# Editing a minibinder against a DUF1993 protein

The target, a DUF1993 domain-containing protein from Pseudoruegeria: MSADLHAASVPVYARYIARIPALLARDGAPEALSTRLVPGMLSAGENLHTAQGYVPRALEPLTGTQAPALPEGPHDAPTLLRRSALLSDWLAGITAQHFTDAARSHVTHRAGEADLTQGSETFLLHYALPNFFFHLVAGYSGLRAAGVALSKGDFDGFHSYPSGFAFPGTDRR

The starting minibinder, 79 residues long: MDYFELFLQFLNFVIDVLEDENPDPPLLVALFKALEEFLEAIQSADADGEDYDDILFHPNFQRAYEEFQRQRRENRRRS

Backbone model:
Amino acid sequence: MSADLHAASVPVYARYIARIPALLARDGAPEALSTRLVPGMLSAGENLHTAQGYVPRALEPLTGTQAPALPEGPHDAPTLLRRSALLSDWLAGITAQHFTDAARSHVTHRAGEADLTQGSETFLLHYALPNFFFHLVAGYSGLRAAGVALSKGDFDGFHSYPSGFAFPGTDRR
Amino acid sequence: MDYFELFLQFLNFVIDVLEDENPDPPLLVALFKALEEFLEAIQSADADGEDYDDILFHPNFQRAYEEFQRQRRENRRRS
Repeated sequence: MSADLHAASVPVYARYIARIPALLARDGAPEALSTRLVPGMLSAGENLHTAQGYVPRALEPLTGTQAPALPEGPHDAPTLLRRSALLSDWLAGITAQHFTDAARSHVTHRAGEADLTQGSETFLLHYALPNFFFHLVAGYSGLRAAGVALSKGDFDGFHSYPSGFAFPGTDRR
Repeated sequence: MDYFELFLQFLNFVIDVLEDENPDPPLLVALFKALEEFLEAIQSADADGEDYDDILFHPNFQRAYEEFQRQRRENRRRS
């Protein structure tokens, strides 16, 4: 079994990377980037920065292309905006042809303290996209906890995969 | 159905809680702990596995999910 790795990755990353400038345009959002939900968790800015980092972490090994150099810090609004702009431009140049090299059928990468080798589909779907979404949602939550007025529409941009499964305890059953 | 679809279902559920339940700080902590343990369960699961029980009944996820649901009930009592 295989997936169309371009369709599962590039438009998804492009859509959600564009949400970061939209979040930062909200009144008070740049000032809220230092907010931590609790001690020991990454701040909103650190989470958004980490999410941006998952884009090249996923697509460089899958495509053999090289992302532009991204400013590494600080975790403030001008830096995050520049990072998103650079990533959006890079993503626009990635095509389905970039995913056809059989030599990139497996990815070796470091996940925390462990080195992992995974098939490219498993790497994208079980590691790279889930970590990207985790950090986007955590960054969003930090901004909201700091009092940034965010709407339900901001969340509509965080997922594009509808589902029929409901977890126990939902009110929609 | 693969484990990524399961993750997206859980993520959508998490987003519903964030949007609809105005979570207080203890609920936010429990929510993100449960999501984190879900990710760890997926990463530790057999890549060829098709049994969602490997994720849903992972002991660390079960503990985090139970605490998350307890905090949801407490948060509802205040709202």

The binder's first two helices lie against a largely hydrophobic helical surface that includes the target's Pro130, Phe133, Phe134 and Val137. Target Arg144 and Lys152 add positive charge at one end, and target Phe167 offers a further aromatic contact. All structures and binding effects here are computed, not measured.

## Ile15Arg

Ile15Arg is predicted to impair binding. In the starting design, binder Ile15 packs against target Phe155, while the arginine version has no reliable pose. A long, charged side chain probably suits that aromatic neighbor poorly.

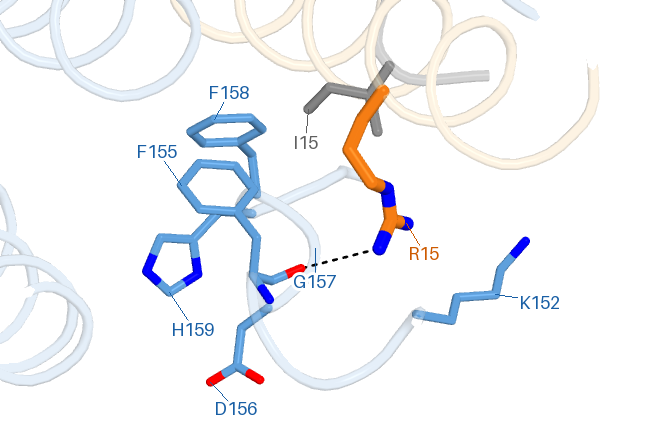
Ile15Arg near target Lys152 and Phe155, with the old side chain gray, the new one orange and target residues blue. These views use one predicted model apiece and draw its polar contacts as dashes; a bond that most other predictions lack is treated as absent in the text.

## Leu11Phe and Ile42Asp

With Leu11Phe and Ile42Asp, computed binding goes down sharply. Binder Leu11 sits against target Phe133 and Val137, and binder Ile42 against target His126. The variant cannot be placed confidently; crowding at 11 or lost hydrophobic contact at 42 could be responsible.

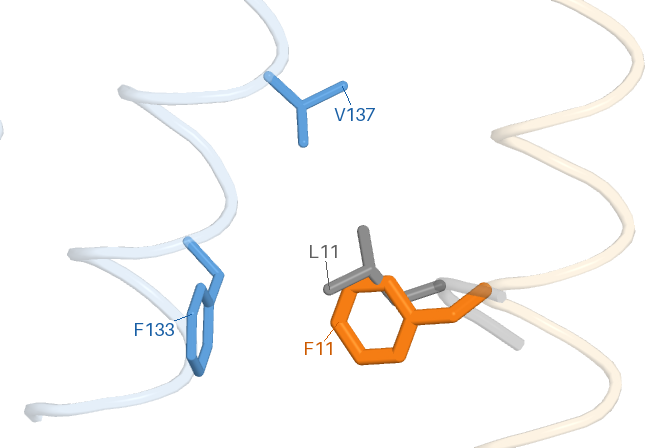
Leu11Phe by target Phe133 and Val137, with the variant laid onto the earlier pose.

## Phe32Trp and Arg76Met

The design carrying Phe32Trp and Arg76Met ranks lower. In the binder's second helix, Phe32 touches target Leu37, Met41, Phe134, Val137, Ala138 and Ser141. Tryptophan reaches target Asn47 but loses Val137 and Ser141, suggesting that the larger ring fits awkwardly. Binder position 76 makes no lasting contact either way, though its edit may still contribute.

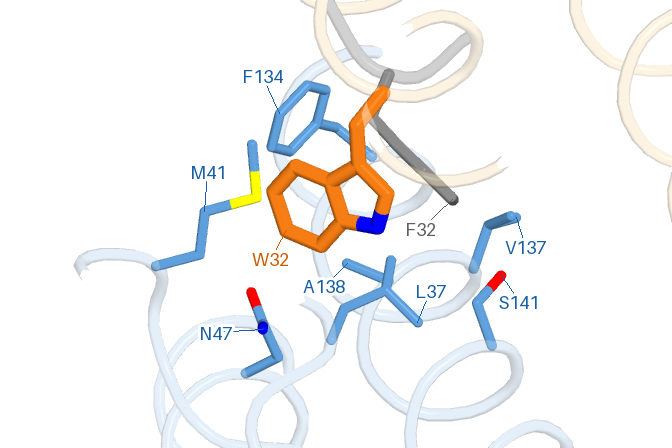
Phe32Trp among target Leu37, Met41, Asn47, Phe134 and Ala138.

## Phe38His

Phe38His is computed to be strongly unfavorable. Binder Phe38 rests on target Phe167, and with histidine the pose becomes uncertain. The more polar ring may weaken that contact or the binder's own core.

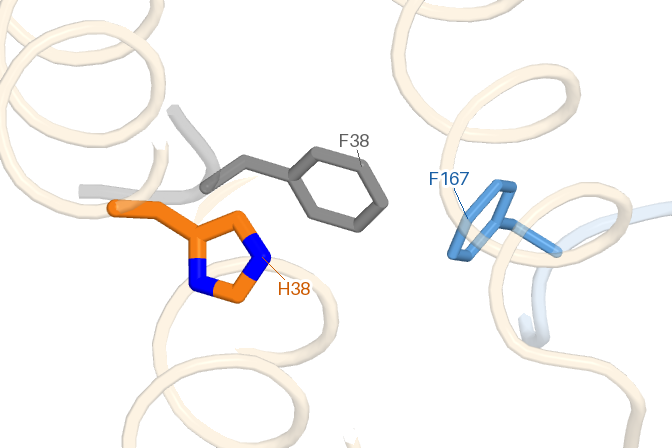
Phe38His beside target Phe167, with the variant laid onto the earlier pose.

## Leu8Ile and Leu18Lys

Together, Leu8Ile and Leu18Lys rank far lower. Binder Leu8 touches target Phe133 and Tyr161, while the backbone of binder Leu18 hydrogen-bonds to target Arg144. Lysine could be repelled by that arginine, but without a dependable pose or separate edits, the cause stays open.

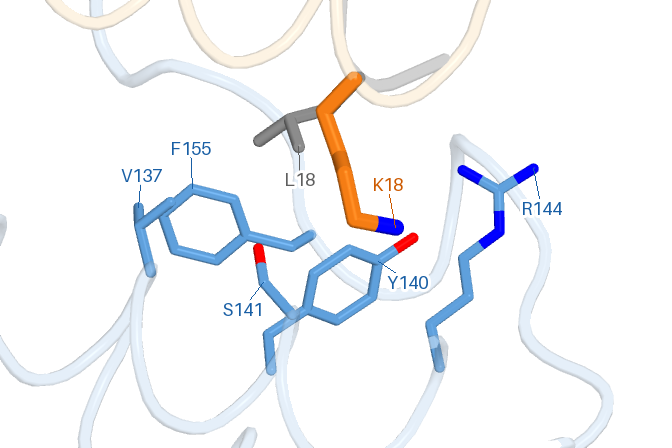
Leu18Lys near target Tyr140, Ser141 and Arg144.

## Phe4Met and Phe13Asn

Phe4Met with Phe13Asn is predicted to impair binding severely. Binder Phe4 covers target Leu125, Leu129 and Pro130, and binder Phe13 meets target Phe167 and Thr170. No convincing pose emerges, perhaps because both patches lose a broad aromatic partner.

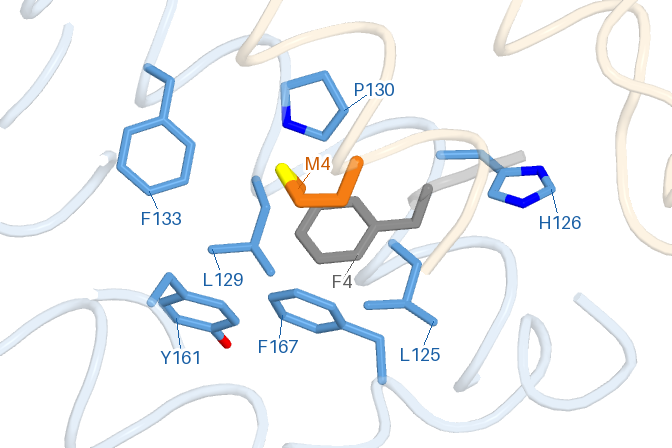
Phe4Met near target Leu125, Leu129 and Pro130.

## Phe7Asn and Leu11Met

Computed binding falls with Phe7Asn and Leu11Met. Binder Phe7 lies on target Pro130 and Phe133, one helical turn from binder Leu11. Small, polar asparagine seems a poor cover for this surface, though the variant's placement is unsure and methionine may share the cost.

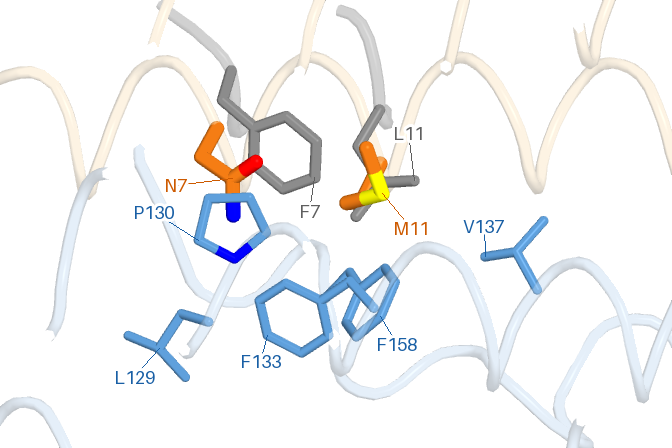
Phe7Asn and Leu11Met by target Pro130, Phe133 and Val137.

## Ile15Leu and Glu19Asp

Ile15Leu and Glu19Asp are predicted to improve binding. Binder Leu15 keeps isoleucine's contact with target Phe155 and also reaches Val137, Tyr140 and Lys152. Binder Asp19 retains glutamate's packing and hydrogen bond to the backbone of target Lys152, adding a salt bridge to Arg144, a hydrogen bond to Tyr140 and contact with Ser151.

The different branching and the shorter acid both appear to fit, although their effects cannot be separated. This design becomes the current lead.

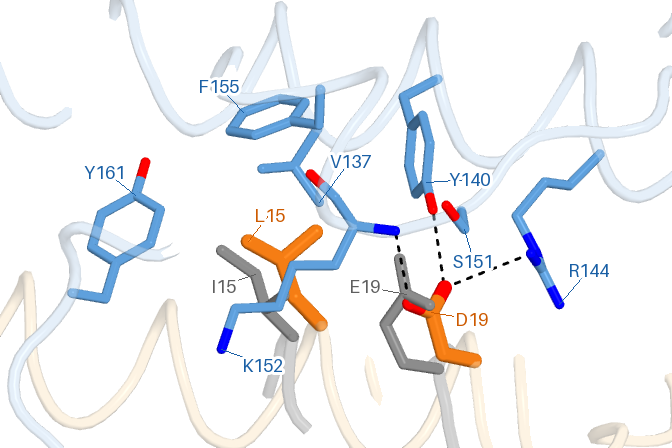
Ile15Leu and Glu19Asp among target Tyr140, Arg144, Lys152 and Phe155.

## Phe32Leu

Computed binding goes up substantially with Phe32Leu. Leucine keeps only target Val137 and Ala138 from the ring's wider footprint. Nearby, binder Leu18, Leu28 and Val29 gain packing on target Arg144, Ala145 and Leu37, respectively, while the binder's first helix loses some contact with target Phe133 and Val137.

A smaller side chain may let this end of the binder settle closer, which also fits the tryptophan result. The edit joins the current lead.

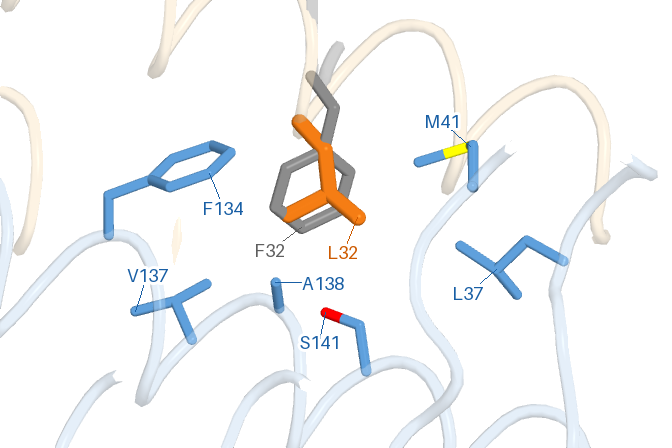
Phe32Leu near target Phe134, Val137 and Ala138.

## Tyr65Leu

Tyr65Leu leaves computed binding about level. In the current lead, Tyr65 in the binder's fourth helix only grazes target Phe167, whereas leucine packs against it. Elsewhere, binder Asn22 gains a hydrogen bond to target Arg144, but binder Leu28 loses target Ala145. The changes may offset each other, and the edit is not kept.

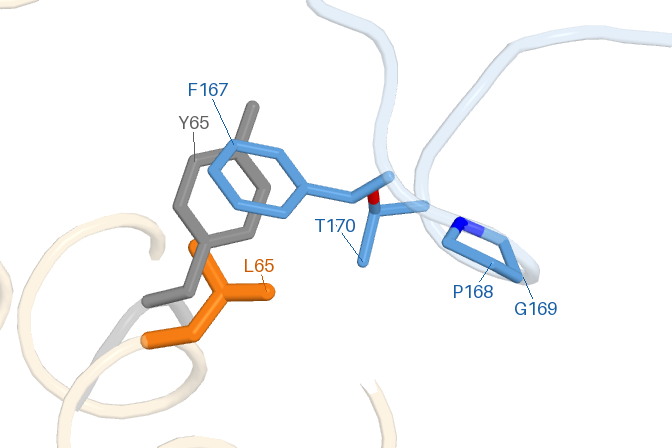
Tyr65Leu beside target Phe167 and Pro168.

## Gln9Leu

The Gln9Leu design ranks about the same as the current lead, which stays in place. Leucine preserves glutamine's contacts with target Pro162 and Phe165 and adds Phe167. However, binder Asp19 loses its salt bridge to target Arg144, possibly cancelling the extra packing.

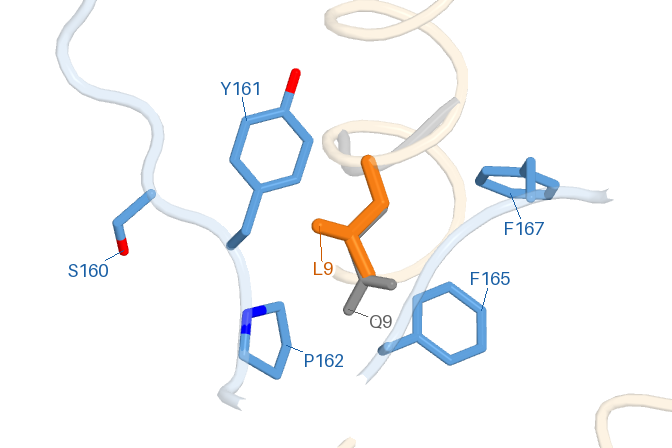
Gln9Leu near target Pro162, Phe165 and Phe167.

## Phe4Leu and Ala47Gln

Phe4Leu and Ala47Gln are computed to be highly unfavorable. Binder Leu4 still touches target Leu125, Leu129 and Pro130, and binder loop residue 47 trades faint contact with target Thr122 and His126 for faint contact with Leu116. Farther away, binder Leu18 loses its packing and Asp19 its salt bridge with target Arg144. Despite some new packing along the first helix, that shift may be costly.

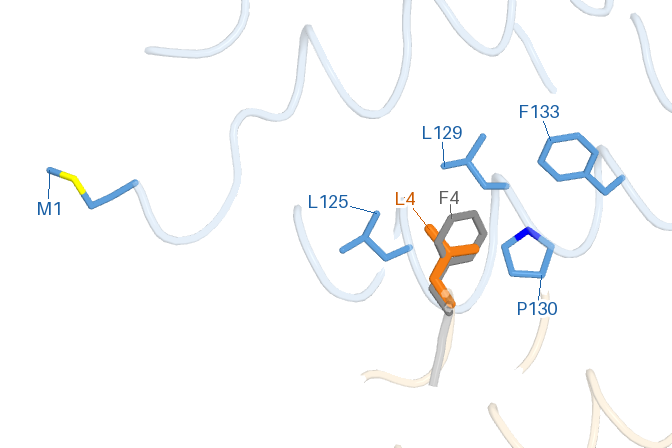
Phe4Leu by target Leu125, Leu129, Pro130 and Phe133.

## Leu11Gln and Asn12Leu

Leu11Gln plus Asn12Leu ranks much lower. Binder Gln11 keeps target Phe133 and adds Val137, but sets a polar amide against hydrophobic groups. Binder Leu12 gives up asparagine's hydrogen bond to target Lys152 and its contact with Tyr161, and binder Leu18 stops packing on target Arg144. Both edits plausibly mismatch their surroundings.

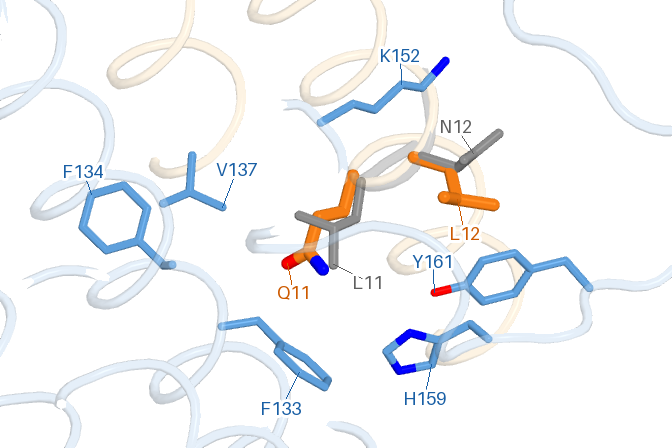
Leu11Gln and Asn12Leu near target Phe133, Val137, Lys152 and Tyr161.

## Phe7Met and Glu36Asp

Computed binding drops steeply with Phe7Met and Glu36Asp. Binder residue 7 still meets target Pro130 and Phe133, and residue 36 still meets target Phe134, so local contacts explain little. Binder Phe4 loses target Pro130 and binder Leu18 loses its packing on target Arg144, hinting at a wider shift.

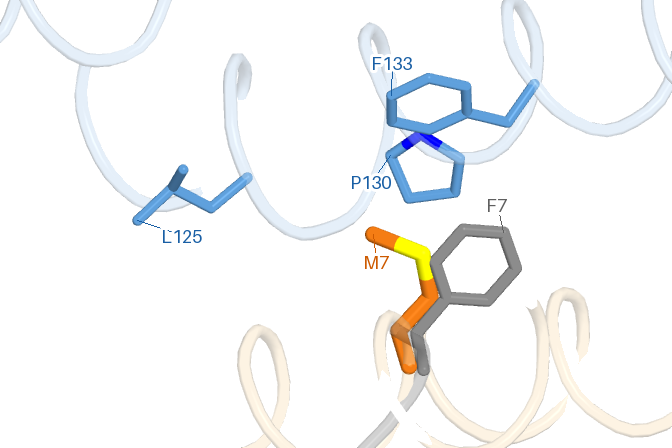
Phe7Met near target Leu125, Pro130 and Phe133.

## Asn12Asp and Leu39Met

The design with Asn12Asp and Leu39Met ranks higher. Binder Asp12 turns the hydrogen bond with target Lys152 into a salt bridge, while losing contact with target Tyr161. Binder Met39 touches target Pro130, Asn131 and Phe134, just as leucine does. Charge pairing is a plausible explanation, but neither edit is tested alone. Both enter the current lead.

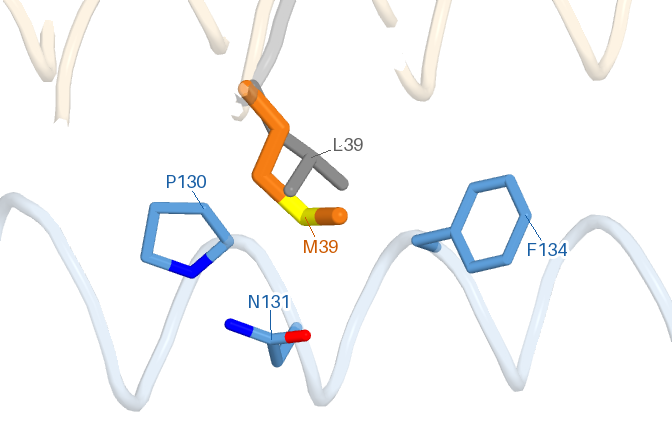
Leu39Met against target Pro130, Asn131 and Phe134.

## The resulting design

The best design overall carries Asn12Asp, Ile15Leu, Glu19Asp, Phe32Leu and Leu39Met. It ranks far above the start, and its interface is predicted with confidence.

Its sequence: MDYFELFLQFLDFVLDVLDDENPDPPLLVALLKALEEFMEAIQSADADGEDYDDILFHPNFQRAYEEFQRQRRENRRRS

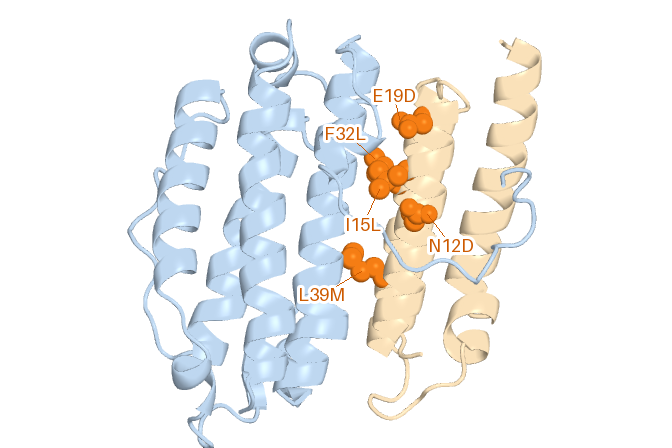
The final complex, with the target pale blue, the binder pale orange and side chains that differ from the start as orange spheres.

## What this target wants

The predictions favor hydrophobic cover over the target's central surface: binder Phe4, Phe7 and Leu11 along target Leu125, Leu129, Pro130 and Phe133, with binder Leu35 and Met39 on target Phe134. The evidence for keeping 4, 7 and 11 comes only from paired edits. The clearest gain is leucine in place of an aromatic ring at binder position 32, facing target Val137 and Ala138.

At the charged end, they favor acidic binder residues, with Asp12 and Asp16 pairing with target Lys152 and Asp19 with target Arg144. Binder Leu15 packs on target Phe155, and binder Leu18 on target Tyr140 and Arg144.

The predictions argue against arginine at binder position 15 and histidine at 38 and, less directly, against lysine at 18, extra bulk at 32, or polar side chains at 7 and 11. Added leucine packing on target Phe167, from binder position 9 or 65, brings no clear computed gain.